# Substitutions in a minibinder against a Capnocytophaga outer membrane receptor

The target was the outer membrane receptor for ferrienterochelin and colicins from Capnocytophaga, possibly a single domain of it.

Target sequence: MKTIITFLCLFIIGTVSAQRKPIAALVVLDSIPLVEPQLRELALNVLDPEKIKSIKVFTGAEATDKYGDLAKEGVIVITLKPSKKKAFDKKSEKIYHPLYILDSVPLFDAKLKKVILENIDRHRVKKIEKLETKAAAKYGDAAKNGVINIELKPQKAKKQNLKDKETIFLR

Starting binder sequence: SLELDYLIDSEKDVDEYIDDAIRRARKNKGGPTRVRLYVVKRRLVRKILKHLARADYPPGAPFEIIFLD

All structures and binding outcomes described here were computed rather than measured.

## 1. L49E

With L49E in the sequence, predicted affinity was far lower than for the starting design. Binder L49, in helix 2, had packed against target L44, I55 and I78, whereas the variant could not be placed reliably on the target. A carboxylate is costly to bury among aliphatic side chains, which probably explains the loss.

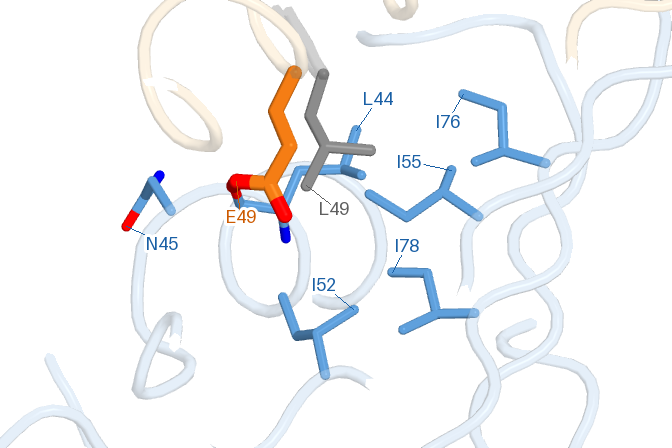
L49E beside target L44, N45, I52, I55, I76 and I78, with the old side chain in gray, the new one in orange and target residues in blue. The close-ups each come from a single predicted structure, whose polar contacts are dashed; the text counts only contacts that most of the models share.

## 2. P58T and E64W

The prediction was that P58T and E64W together greatly weakened binding. In the binder, loop residue P58 had made a backbone hydrogen bond to target T59, and E64 in strand 3 had rested against target K56. No dependable complex emerged. A looser loop or a bulky indole in place of an acid beside lysine could have been responsible.

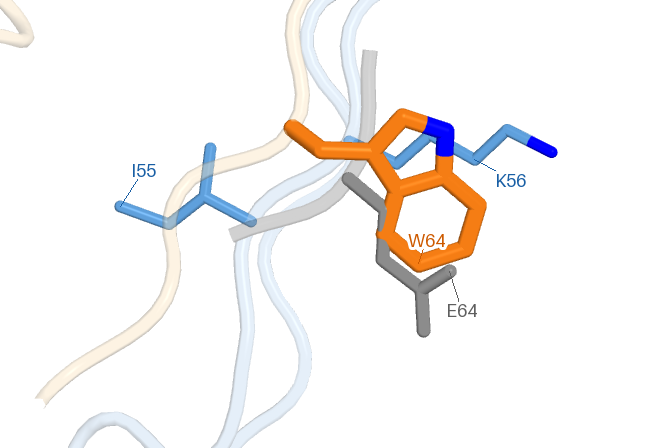
E64W with target I55 and K56.

## 3. P58S

P58S was predicted to bind less well than the best design so far, still the starting sequence. The binder shifted, and S58 only grazed target E73. Target T59 lost its hydrogen bonds with the binder backbone at positions 58 and 60, along with its packing against binder Y57. The proline ring may have held this loop in a shape suited to T59.

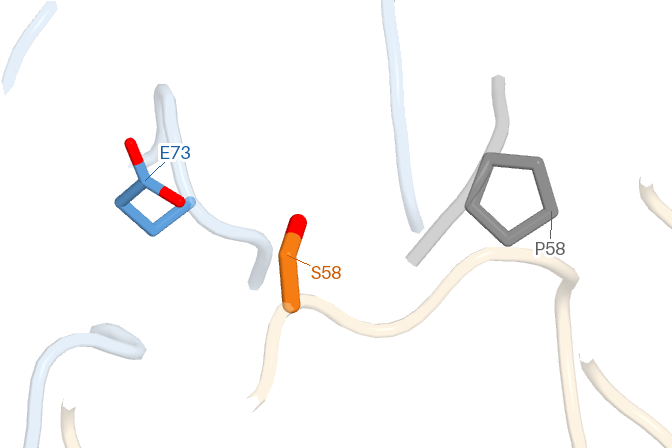
P58S near target E73, with the old binder laid onto the new pose.

## 4. F67Y

For F67Y, the model expected binding to fall sharply. Binder F67, in strand 3, had only brushed target I52, K53 and I55, yet adding a hydroxyl left no credible binding mode. Such light contacts do not explain so large an effect, although the hydroxyl may have been poorly accommodated in a nonpolar setting.

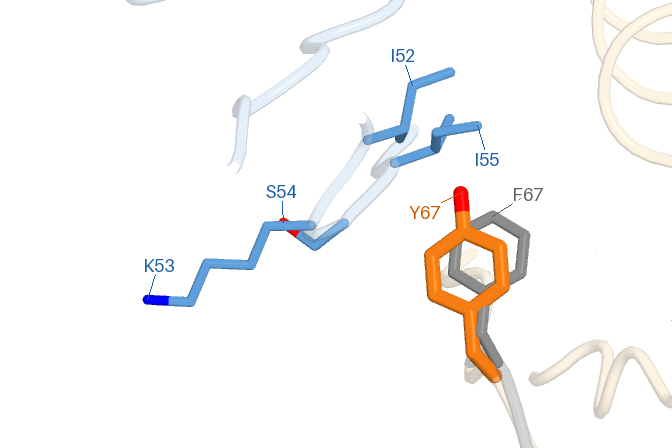
F67Y near target I52, K53, S54 and I55, with the variant laid onto the earlier design's pose.

## 5. R42Q and F67L

Taken together, R42Q and F67L amounted to a large loss in predicted binding. Binder R42, in helix 2, had packed on target P49 and E50, formed a salt bridge with E50 and donated a hydrogen bond to the backbone of I52. Glutamine lacks the charge and reach of arginine, while leucine removed the ring at binder position 67. The variant's placement was uncertain, and the two effects could not be separated.

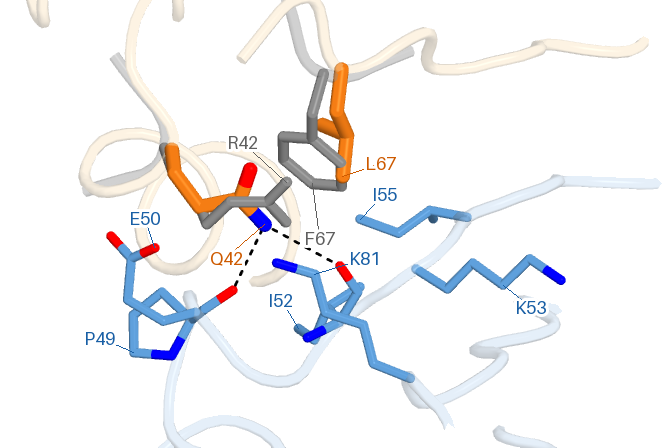
R42Q and F67L with target P49, E50, I52, K53, I55 and K81.

## 6. L52Q

The L52Q variant, set against the best design so far, was a much weaker predicted binder. Binder L52, in helix 2, had lain against target V57; with glutamine, no convincing complex was obtained. A polar amide was presumably a poor partner for the valine.

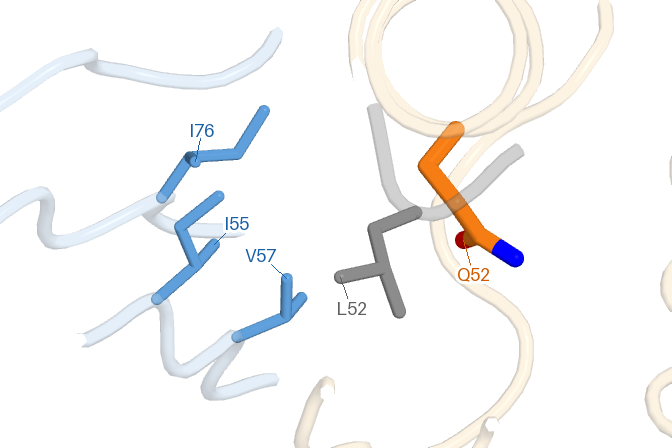
L52Q with target I55, V57 and I76.

## 7. I65L

Once I65L was introduced, predicted affinity was far higher. Like the isoleucine before it, L65 in binder strand 3 paired with the backbone of target I55 and packed against that residue. Elsewhere, binder V45 lost its contact with target I52. The contacts alone do not account for the gain, though moving the side-chain branch one carbon outward may have improved the fit. I65L was carried forward.

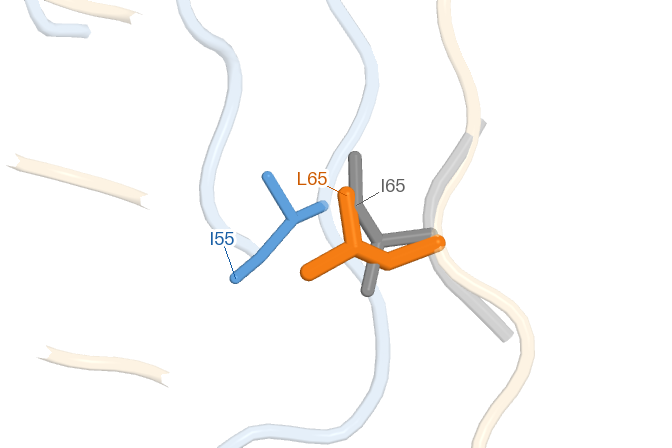
I65L against target I55.

## 8. A61L

The calculations suggested that A61L severely weakened binding relative to the I65L design. Binder A61, in strand 3, had formed a backbone hydrogen bond with target T59, and the variant had no well-defined position on the target. Leucine can make the same backbone bond, so that contact offers no clear explanation.

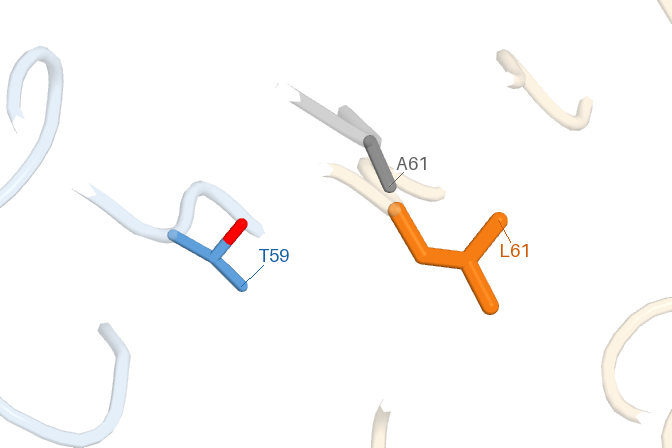
A61L beside target T59.

## 9. K27A

K27A marked a decline in computed affinity from the best design so far. Neither lysine nor alanine at this position in binder helix 1 touched the target consistently. Any effect was presumably indirect, perhaps through the binder's fold or net charge.

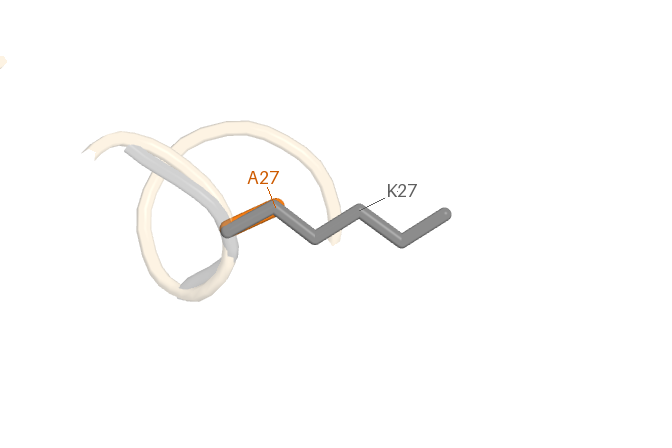
K27A, with the old binder laid onto the new pose and no target residue close enough to be drawn.

## 10. R42H and P59H

With R42H and P59H, binding was expected to drop steeply. Binder R42 had packed on target P49 and E50 and hydrogen-bonded to the backbones of P49 and I52, while binder loop residue P59 had made only glancing contact with target T59. The variant gave no trustworthy pose. The shorter, mostly neutral histidine would be unlikely to reproduce the arginine's bonds, but losing the proline may also have mattered.

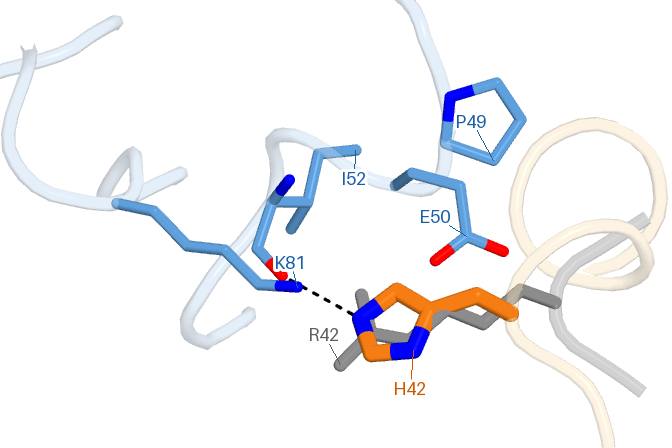
R42H with target P49, E50, I52 and K81.

## 11. D15I and R54D

The combination of D15I and R54D was a major setback for predicted binding. Binder D15, in helix 1, had no persistent target contact. Binder R54, in helix 2, had formed a salt bridge with target E41 while lying near the like-charged target R20. No reliable complex was found. Aspartate could have turned the attraction to E41 into repulsion, although a hydrophobic residue at position 15 might also have disturbed the binder.

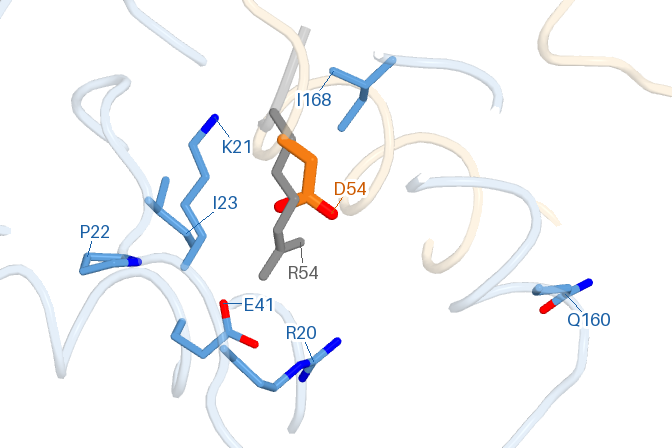
R54D with target R20, K21, P22, I23, E41, Q160 and I168.

## 12. L49W and F63Y

The variant carrying L49W and F63Y was predicted to be a far weaker binder than the best design so far. Binder L49 had sat against target L44, I55 and I78, and F63 in strand 3 had both packed on target V57 and paired with its backbone. The new complex could not be modelled with confidence. Tryptophan may have overfilled the leucine's site, or the tyrosine hydroxyl may have suited its nonpolar surroundings poorly.

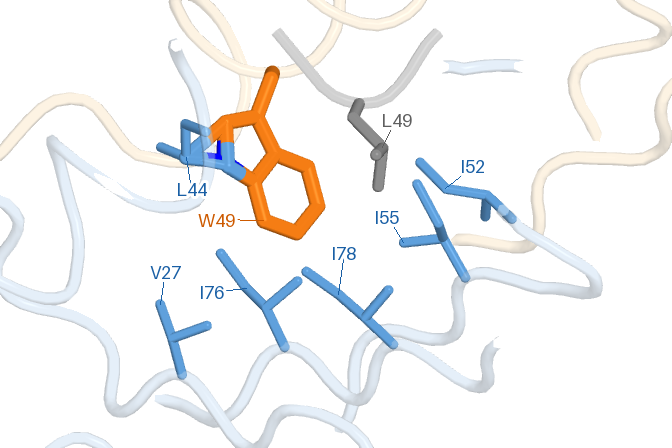
L49W with target V27, L44, I52, I55, I76 and I78.

## 13. R54S and P58Q

With R54S and P58Q in place, predicted affinity was much lower. Binder S54 lacked the salt bridge to target E41 and only skimmed target I23 and K158, while Q58 no longer bonded to target T59. The pose shifted, bringing binder P59 onto target G74 but separating binder L49, A53 and Y57 from target I78, I23 and V57, respectively. The shift echoed that seen with P58S, although the share due to each substitution was unresolved.

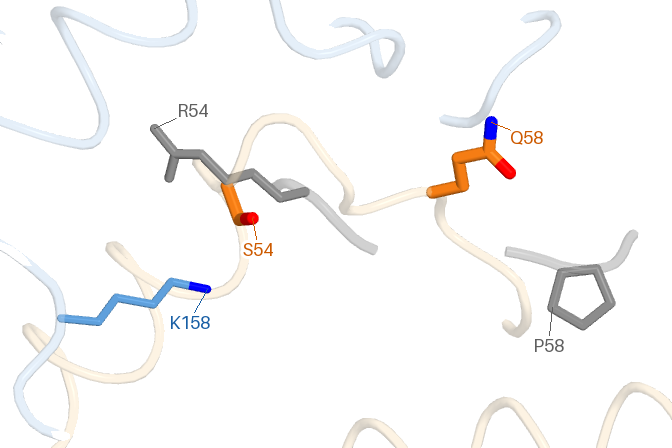
R54S and P58Q with target K158, the old binder laid onto the new pose.

## 14. A53G and P62S

The prediction was that A53G and P62S together strengthened binding. Binder A53, in helix 2, had packed on target I23; G53 instead formed backbone-to-backbone hydrogen bonds with target A24 and A25. Position 62, in binder strand 3, touched target V57 only lightly before and after. Binder L52 now packed on V57, and binder R54 packed on target R20 and made a backbone hydrogen bond to target K21, while binder G60 lost its bond to target T59.

Removing the methyl group may have let the helix approach this target loop more closely, but neither substitution was tested alone. Both were carried forward alongside I65L.

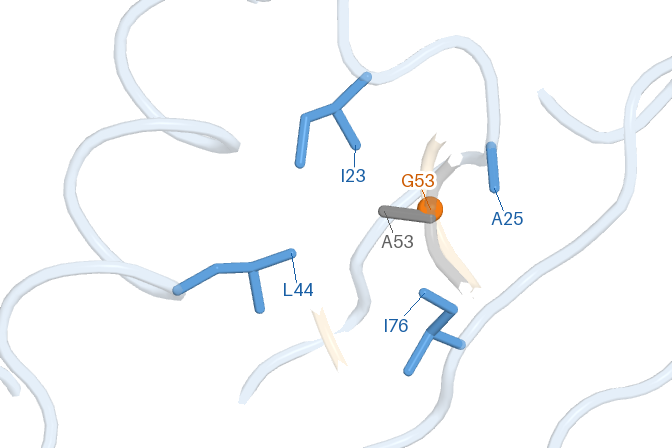
A53G with target I23, A25, L44 and I76.

## 15. D56K and A61L

D56K with A61L showed no real departure in predicted affinity from the best design so far. Binder loop position 56 made no lasting target contact with either charge, and L61 kept the backbone hydrogen bond to target T59. Binder R54 lost a backbone bond to target K21, and binder Y57 its packing on target V57, at little apparent cost. The pair was not retained.

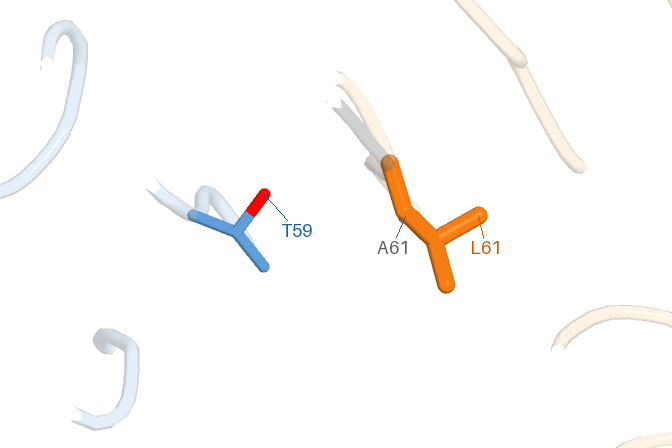
A61L next to target T59.

## 16. L52D

For L52D, the model expected a large fall in binding. Where the binder's leucine had packed on target V57, aspartate scarcely reached it. Binder L49 also lost target I78, and binder R54 its hydrogen bonds to target K21. Restored contacts from binder V45 to target I52 and from binder G60 to target T59 did not compensate. Together with L52Q, this suggested a need for a hydrophobic side chain here.

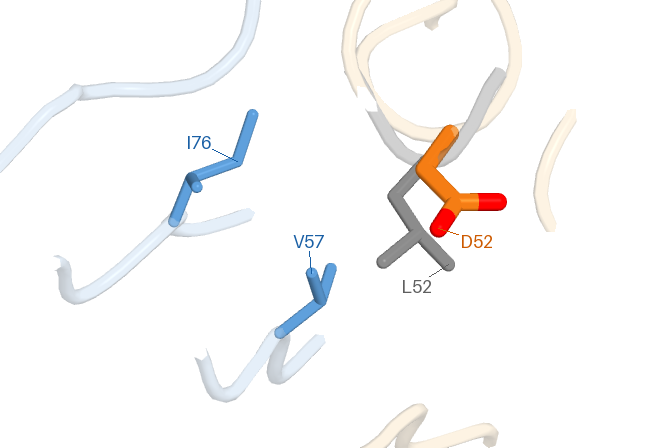
L52D with target V57 and I76.

## 17. V40A

V40A was essentially neutral for predicted binding. This binder loop position had no stable target contact as either valine or alanine, which probably explains the tolerance. Elsewhere, binder D56 came near the like-charged target E73, and binder R54 stopped packing on target R20. The substitution was not kept.

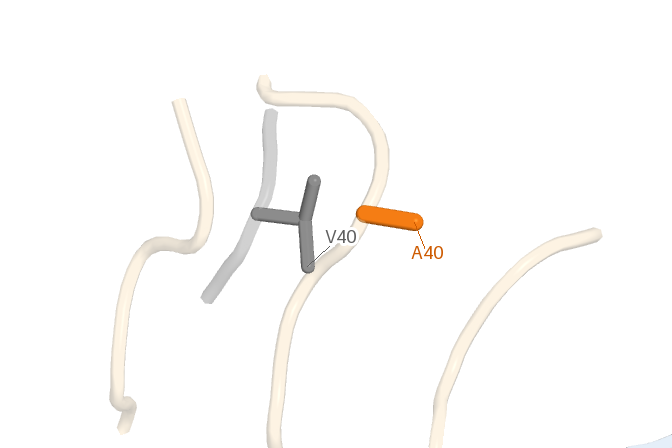
V40A, with no target residue close enough to be drawn.

## 18. A61L

The A61L variant, set against the best design so far, was predicted to bind about equally well. Binder L61 preserved the backbone hydrogen bond to target T59, and binder D56 gained a salt bridge with target K21. The same substitution had been very damaging in variant 8, before A53G and P62S, so its effect appeared to depend on the surrounding sequence. It was not adopted.

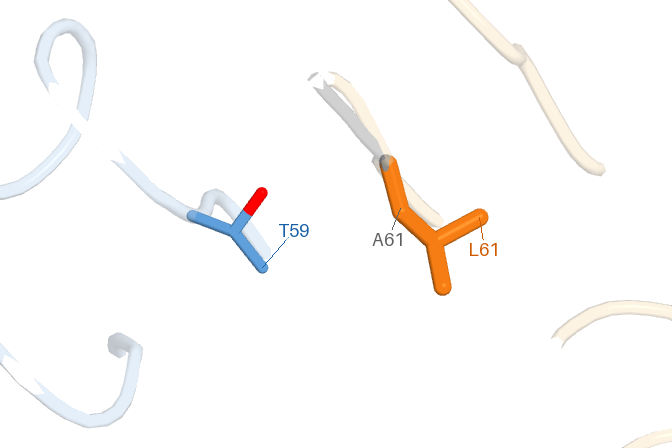
A61L alongside target T59.

## Final design and what the predictions favor

The best design overall was variant 14, which carried A53G, P62S and I65L. It had a confidently modelled interface and was predicted to bind far better than the starting design.

Final binder sequence: SLELDYLIDSEKDVDEYIDDAIRRARKNKGGPTRVRLYVVKRRLVRKILKHLGRADYPPGASFELIFLD

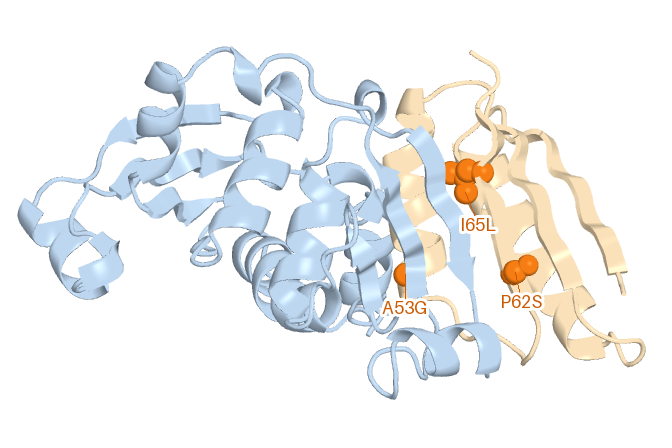
The whole final complex, with the target in pale blue, the binder in pale orange and side chains that differ from the start as orange spheres.

The predictions favored a binder that paired a strand with the target and laid a hydrophobic helix face alongside it. Binder F63 and L65 bonded to the backbones of target V57 and I55 and packed on those residues, with leucine much preferred to isoleucine at 65. Binder F67 rested on target I52. In helix 2, leucine suited both position 49, against target L44, I55 and I78, and position 52, against target V57. Glycine at 53, introduced together with serine at 62, accompanied backbone bonding to target A24 and A25.

Long, basic binder side chains bordered this core. R42 reached the backbone of target P49 and I52, R46 formed a salt bridge with target D121, and R54 engaged target R20 and K21. Every variant replacing R42 or R54 fared much worse in the predictions, though each carried a second substitution.

The predictions argued against an acid at binder position 49, polar or acidic residues at 52, tyrosine at 67, loss of the proline at 58 and, for unclear reasons, alanine at 27. Position 40 tolerated alanine, whereas leucine at 61 was tolerated only once G53 and S62 were present.